# Reading mutations in a minibinder against a CUE domain-containing protein

The target is a CUE domain-containing protein from Actinomycetes.

Target sequence: MDRSEEHRAISEVVDRLAKQFPGLPTEDVREAVQQVQPEFEQAPIRDFVPLFVERGAKSRLRQTTS

Starting minibinder: LEREIERVTRRIAAKGDASDARIFRKAARRFLRAIRRLAEGTDPDEHLAQIRMARILMRKLIADNGLSEGEWERLDRLILAEAERQRRKAQ

Folding the sequences together gives this model.
Amino acid sequence: MDRSEEHRAISEVVDRLAKQFPGLPTEDVREAVQQVQPEFEQAPIRDFVPLFVERGAKSRLRQTTS
Amino acid sequence: LEREIERVTRRIAAKGDASDARIFRKAARRFLRAIRRLAEGTDPDEHLAQIRMARILMRKLIADNGLSEGEWERLDRLILAEAERQRRKAQ
């Protein structure tokens, strides 16, 4: 997976999470994704980066909703 | 193997987490592709790393969605059987 495909996949993560958490501003969803992305910047297998990012961001968003 | 992957995917979706079900299915597809490519003998370190990452994510999704460790162990046995079949075909 090249970085253009990774970037597109991350944008799709933001869109999916925004639909899953409709009570949150899309910017809060994007921020959660951005907070998780550095954890995987060194990952050698880029194909799994968007999958791990989606799970990590979802976990953060669940913590902010009571 | 594919039937069991689909069964587990549906069980995760039935728990009410369609996002995790989608991720599980995608990880499983990449896992199956990596097993086939490993048997073809190209870039073995890359495909082994993909298999390792896929197993981590699939096990985590099973645990996080309240499925038993037995569900993972059953799937993992089918995975090992499929890897052995691919090894034999590559000879």

Every effect below comes from comparing predicted complexes, so structures and outcomes alike are computed rather than measured.

## Round 1: Ala54Met

Q: What does Ala54Met, in the binder's third helix, do?

A: It makes no appreciable predicted difference, and the starting design remains the running best. Methionine rests against the target's Phe48, just as alanine does, so its extra length finds no new partner. Elsewhere, the binder's second helix loses some contact with target Glu54 and Arg55.

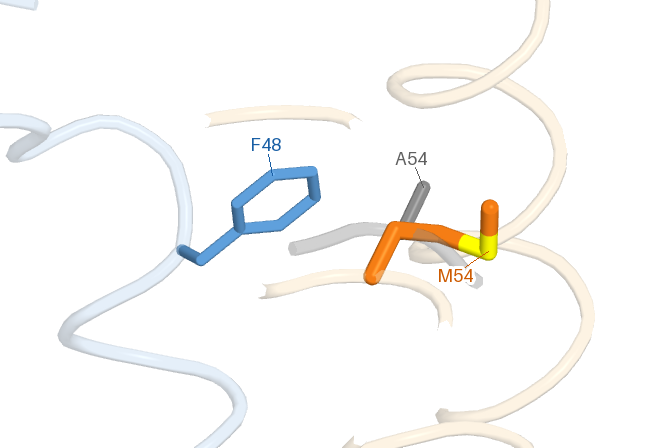
Ala54Met beside target Phe48, with the old side chain in gray, the new one in orange and the target in blue. The close-ups each come from a single predicted structure, whose polar contacts are dashed; the description keeps to bonds found in a majority of the models.

## Round 2: Lys60Met

Q: How does Lys60Met, further along the same helix, fare?

A: It is a predicted gain and joins the running best. Lysine only grazes the target's Arg55, whereas methionine packs against it. A plausible benefit is the removal of a positive charge beside a positive arginine. Binder Ser19 also shifts its hydrogen bond from target Glu54 to Lys58, while binder Asp20 and Ile23 lose contact with Arg55.

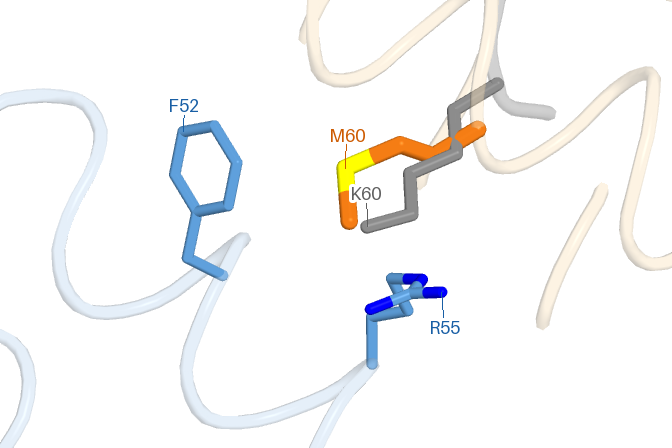
Lys60Met with target Phe52 and Arg55.

## Round 3: Gln50Phe and Ala54Leu

Q: What happens when Gln50Phe and Ala54Leu add hydrophobic bulk to the third helix?

A: The design is far less likely to bind, by the model, and both mutations are dropped. Gln50 lies against target Ile45 and Phe48 and hydrogen-bonds to Asp47, while Ala54 meets Phe48. The variant cannot be placed reliably on the target. Crowding or the loss of glutamine's hydrogen-bonding amide may be responsible, but neither mutation can be singled out.

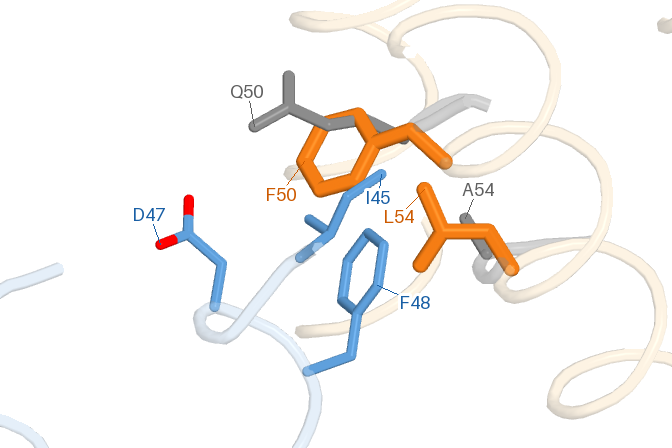
Gln50Phe and Ala54Leu with target Ile45, Asp47 and Phe48.

## Round 4: Arg30Gly and Glu46Arg

Q: Where do Arg30Gly, in the second helix, and Glu46Arg, in the third, leave the design?

A: It is expected to be a stronger binder, and both are carried forward. Arg30 lies against target Asp47 and Phe48, but glycine only brushes Phe48, with which binder Gln50 also loses contact. At position 46, arginine packs against target Ile45, which glutamate hardly reaches. That packing, or a positive charge near the acidic Asp47, may help, though the two mutations cannot be separated.

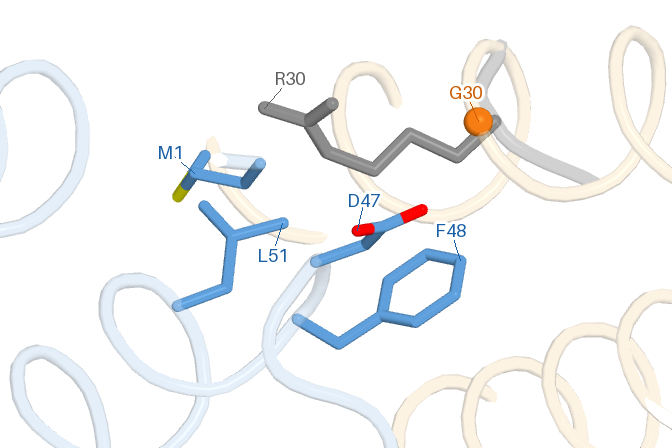
Arg30Gly with target Met1, Asp47, Phe48 and Leu51.

## Round 5: Arg22Trp

Q: Does Arg22Trp, in the second helix, alter the prediction?

A: Hardly, so Arg22 stays. The arginine touches the target's like-charged Arg16 and forms a salt bridge with its Glu54. Tryptophan keeps only the packing against Arg16. Losing a repulsion and an attraction together may leave the balance where it was.

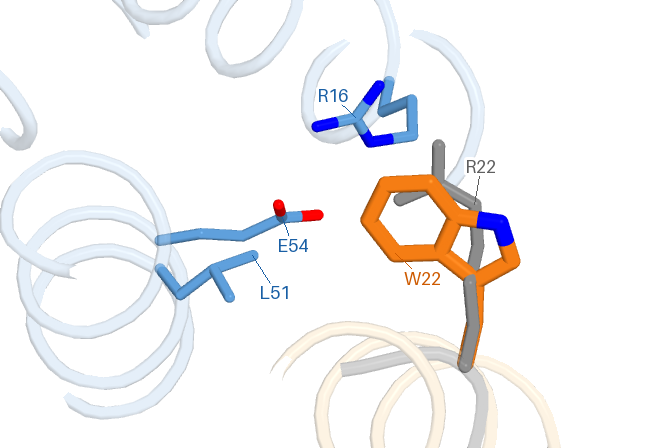
Arg22Trp with target Arg16, Leu51 and Glu54.

## Round 6: Leu57Val

Q: What follows from Leu57Val, which shortens a third-helix side chain?

A: A large predicted loss follows, and leucine is kept. Leu57 nestles against the target's hydrophobic Leu51 and Phe52, and with valine no trustworthy complex emerges. Valine is shorter and branches next to the backbone, so it probably fits this patch poorly. It also tends to suit helices less well.

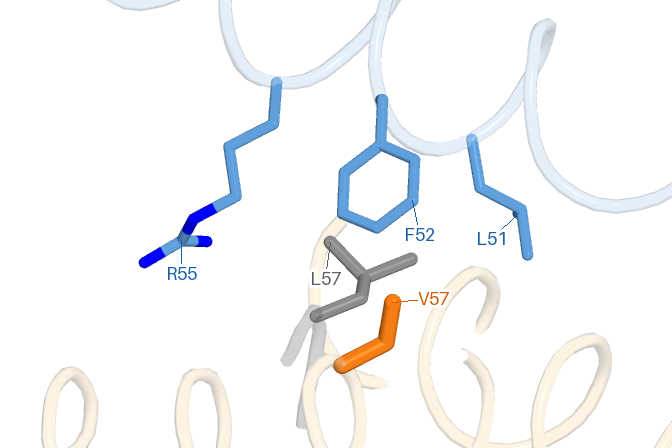
Leu57Val with target Leu51, Phe52 and Arg55.

## Round 7: Lys15Ser and Met60Leu

Q: How does a variant with Lys15Ser and Met60Leu compare?

A: It scores about level with the running best, which stands. Position 15, in the binder's first helix, makes no lasting contact with the target as lysine or serine. Leu60 takes over methionine's packing against target Arg55, suggesting that either uncharged side chain can serve.

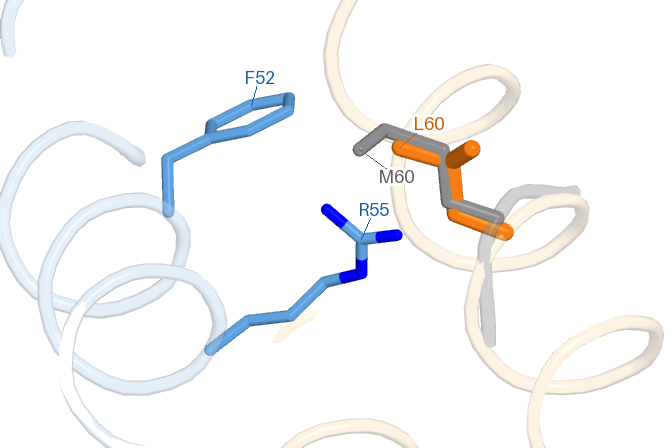
Met60Leu with target Phe52 and Arg55.

## Round 8: Met60Ala

Q: What if Met60Ala trims that side chain to a methyl group?

A: The prediction scarcely moves, and Met60 remains. Even alanine packs against the target's Arg55. Since size matters so little here, the gain in round 2 probably owes more to removing lysine than to anything particular about methionine.

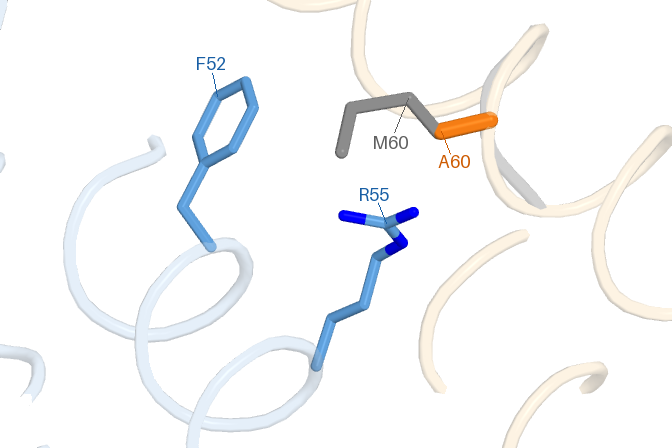
Met60Ala with target Phe52 and Arg55.

## Round 9: Met60Gln and Asp64Ala

Q: How does the calculation treat Met60Gln with Asp64Ala, both in the third helix?

A: The pair is disfavored and set aside. Gln60 keeps the packing against target Arg55 and adds a hydrogen bond, but Ala64 gives up aspartate's salt bridge to that arginine and makes no steady contact. A neutral hydrogen bond may be a poor substitute for a charge pair, although either mutation could contribute.

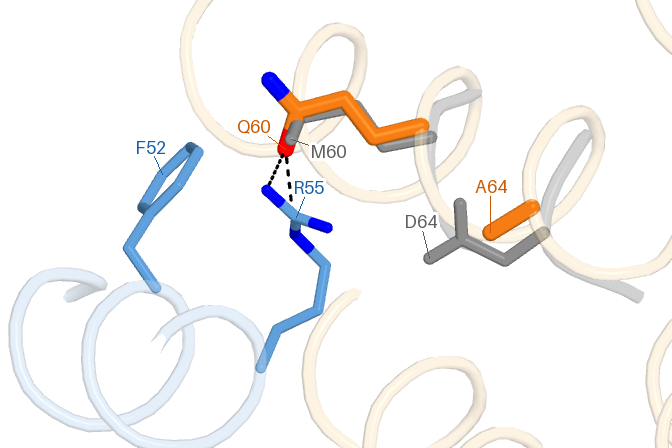
Met60Gln and Asp64Ala with target Phe52 and Arg55.

## Round 10: Leu57Trp

Q: What does the aromatic side chain of Leu57Trp bring?

A: The variant is expected to be a much weaker binder, so Leu57 stays. Where leucine sits against target Leu51 and Phe52, tryptophan yields no dependable binding arrangement. Its broad ring may not fit. Taken with valine, this suggests that being hydrophobic is not enough at position 57.

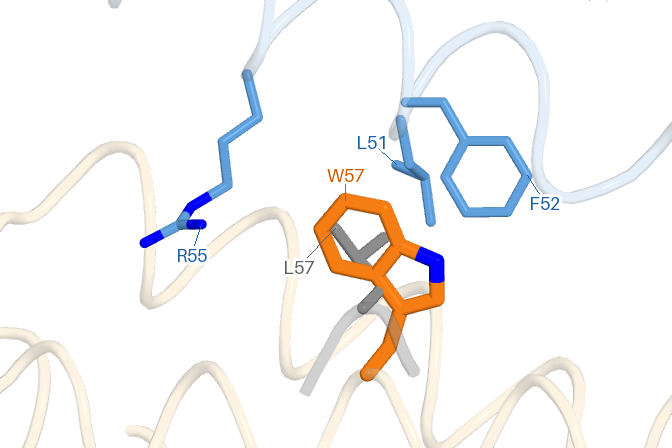
Leu57Trp with target Leu51, Phe52 and Arg55.

## Round 11: Phe31Leu

Q: What is the effect of Phe31Leu, in the second helix?

A: It brings a large predicted gain and enters the running best. Phenylalanine and leucine both only skim the target's Phe48, so the contacts do not explain the result. Leucine might let the binder's own helices settle more comfortably near Phe48, but that is conjecture.

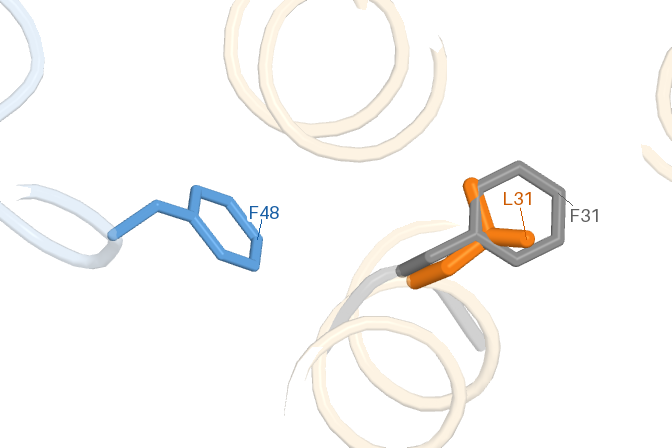
Phe31Leu with target Phe48.

## Round 12: Leu61Phe and Asp64Leu

Q: How do Leu61Phe and Asp64Leu, in the third helix, fare together?

A: The variant scores far below the running best and is discarded. Both new side chains lie against target Arg55, as Leu61 does, but the Asp64 salt bridge disappears. Binder Asp20 gains a bridge to Arg55, and binder Met60 reaches target Phe52, without making up the difference. Losing the acid may matter, as in round 9, and so may the bulk of Phe61.

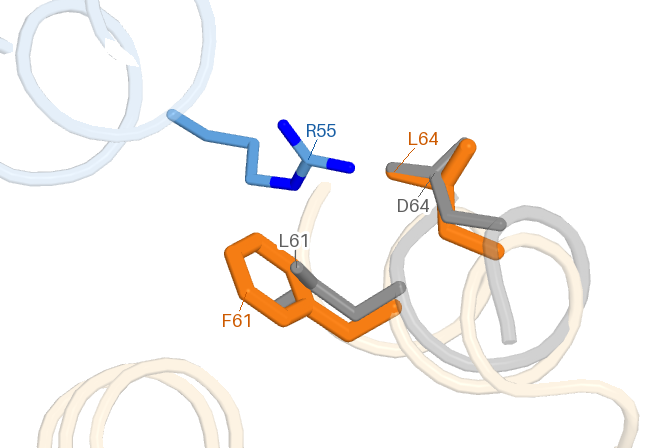
Leu61Phe and Asp64Leu with target Arg55.

## Round 13: Met60Leu

Q: What does Met60Leu do on its own?

A: Predicted binding is essentially unchanged, and methionine is retained. Either side chain rests against the target's Arg55. This agrees with round 7, now without a second mutation that could mask an effect.

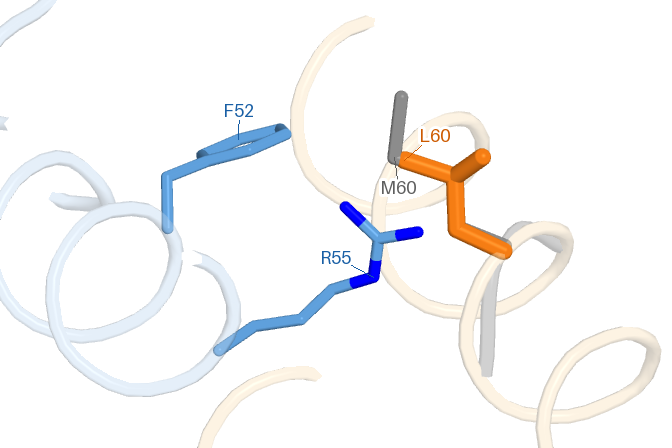
Met60Leu with target Phe52 and Arg55.

## Round 14: Asp20Pro

Q: How does the second helix respond to Asp20Pro?

A: The design is about as likely to bind, by the model, and Asp20 stays. Its salt bridge to target Lys58 gives way to a glancing touch, and binder Ser19 loses a hydrogen bond to target Gln20. These polar contacts appear dispensable. Proline is often tolerated near the start of a helix, which may apply here.

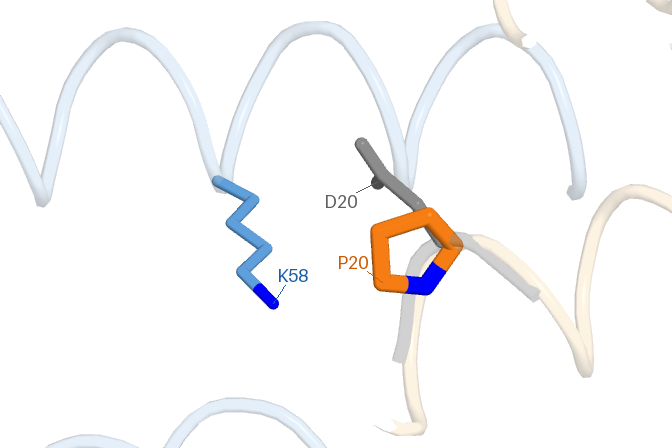
Asp20Pro with target Lys58.

## Round 15: Asp64Glu

Q: What comes of lengthening an acidic side chain with Asp64Glu?

A: There is no clear predicted gain or loss, so the running best holds. Glutamate preserves aspartate's salt bridge to target Arg55, and binder Met60 picks up contact with target Phe52. The charge at position 64 seems to count for more than the exact reach.

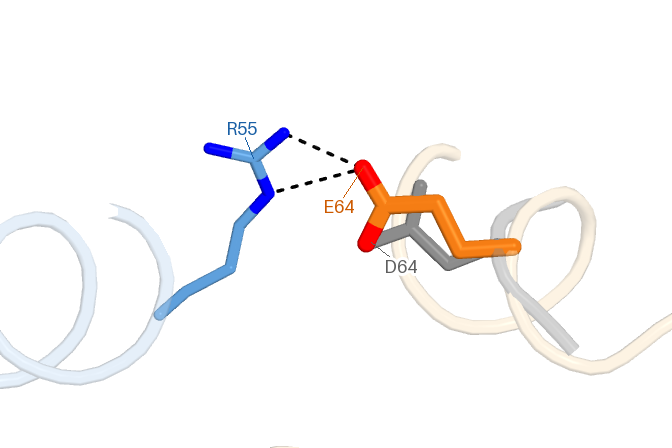
Asp64Glu with target Arg55.

## Round 16: Lys26Gln and Asp64Glu

Q: And if Lys26Gln, in the second helix, accompanies Asp64Glu?

A: The pair scores on a par with the running best, and neither is adopted. Gln26 keeps lysine's packing against target Leu51 while removing a positive charge near target Arg16, and Glu64 again pairs with target Arg55. The repulsion at position 26 is probably mild.

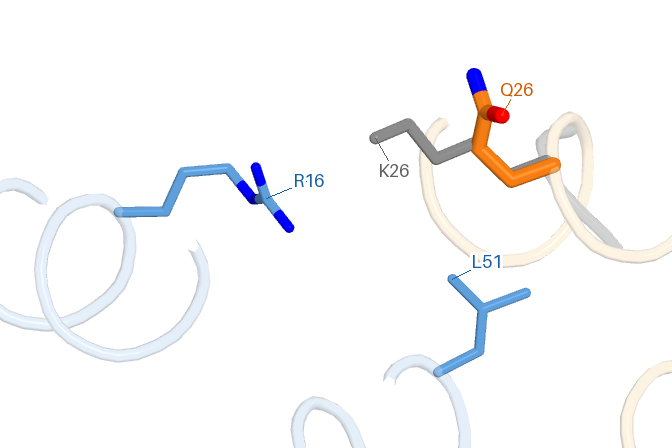
Lys26Gln with target Arg16 and Leu51.

## Round 17: Leu57Met

Q: How does Leu57Met, a swap between hydrophobic residues of similar size, turn out?

A: It is strongly disfavored by the calculation, and leucine remains. Methionine still meets target Leu51 and Phe52 and also reaches Arg55, while binder Met60 gains contact with Phe52. These contacts do not account for the loss. With valine and tryptophan also disfavored, leucine's particular shape seems to be what matters.

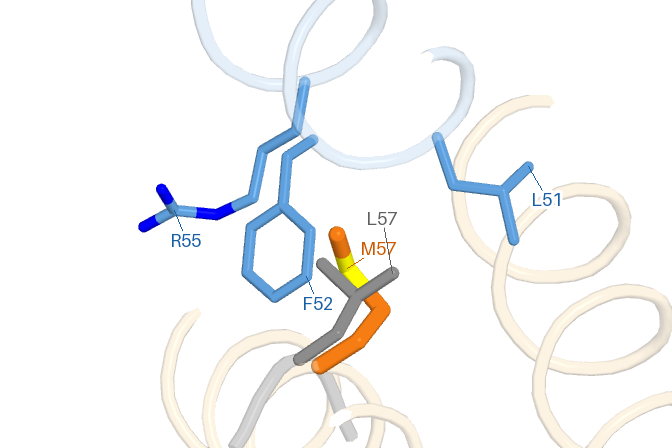
Leu57Met with target Leu51, Phe52 and Arg55.

## Round 18: Ser19Gln and Arg22Glu

Q: What do Ser19Gln and Arg22Glu do in the second helix?

A: They leave the prediction much the same and are not kept. Ser19 hydrogen-bonds to target Gln20 and Lys58, whereas glutamine simply leans on Gln20. Glu22 removes the like-charge contact with target Arg16 but finds no steady partner. This stretch of the binder again looks tolerant.

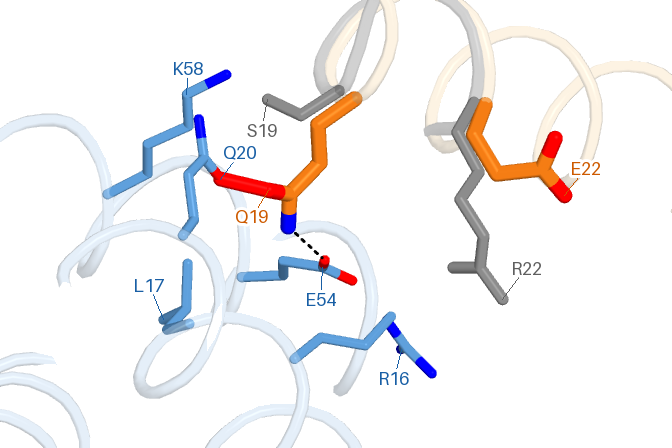
Ser19Gln and Arg22Glu with target Arg16, Gln20, Glu54 and Lys58.

## Round 19: Leu57Tyr and Leu61Asp

Q: What results from combining Leu57Tyr with Leu61Asp?

A: The variant is expected to be a far weaker binder and is rejected. Tyr57 keeps contact with target Phe52 but trades Leu51 for Phe40. Asp61 adds a salt bridge to leucine's packing against target Arg55, and binder Asp20 gains one with target Arg62. However, binder Met53 loses contact with target Phe48, and binder Ile56 with Phe52. The new charge pairs apparently cannot repay the disturbed hydrophobic packing, though each mutation's share is unknown.

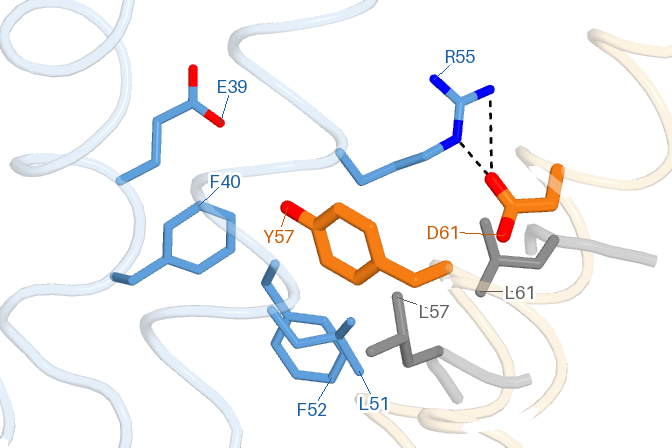
Leu57Tyr and Leu61Asp with target Phe40, Leu51, Phe52 and Arg55.

## The resulting design

The best design in the series is that of round 11, carrying Arg30Gly, Phe31Leu, Glu46Arg and Lys60Met. It scores far above the start, and its interface is predicted with confidence.

Final sequence: LEREIERVTRRIAAKGDASDARIFRKAARGLLRAIRRLAEGTDPDRHLAQIRMARILMRMLIADNGLSEGEWERLDRLILAEAERQRRKAQ

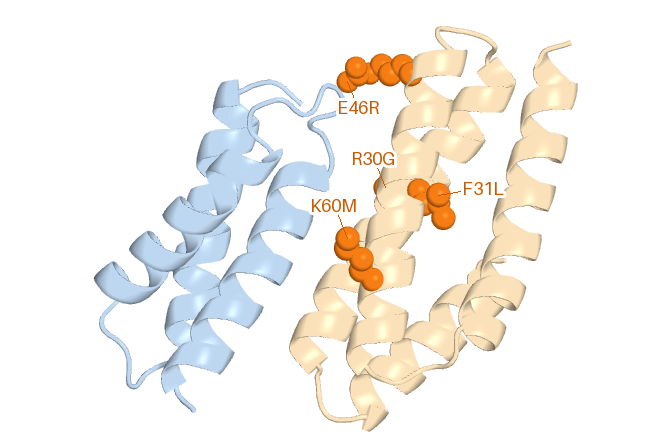
The whole final complex, with the target in pale blue, the binder in pale orange and the side chains that differ from the start as orange spheres.

## What this target wants from a binder

The predictions favor a closely fitted hydrophobic face over the target's Ile45, Phe48, Leu51 and Phe52. The binder supplies it mainly through Ala49, Met53, Ala54, Ile56 and Leu57 in the third helix, joined by Ile23 from the second. Leucine at position 57 is the clearest preference. Leucine is also much preferred to phenylalanine at position 31, despite little direct contact.

Around that face, the predictions favor compatible charges. Beside target Arg55, this means an acid at binder position 64, either aspartate or glutamate, and methionine, leucine or alanine rather than lysine at 60. In the final design, target Asp47 takes a hydrogen bond from binder Gln50 and a salt bridge from binder Arg46, whose gain is seen only together with Gly30. Binder Asp17 pairs with target Lys58 and Arg62 but is never varied, while binder positions 19, 20, 22 and 26 tolerate the changes tried.

The calculations argue against replacing the binder's Leu57, even with methionine, and against adding bulk at positions 50 and 54 together. They also disfavor both variants that lose the acid at 64, though each carries a second mutation. Extra contacts alone are no reason to keep a mutation, since the fit of the central side chains appears to matter more.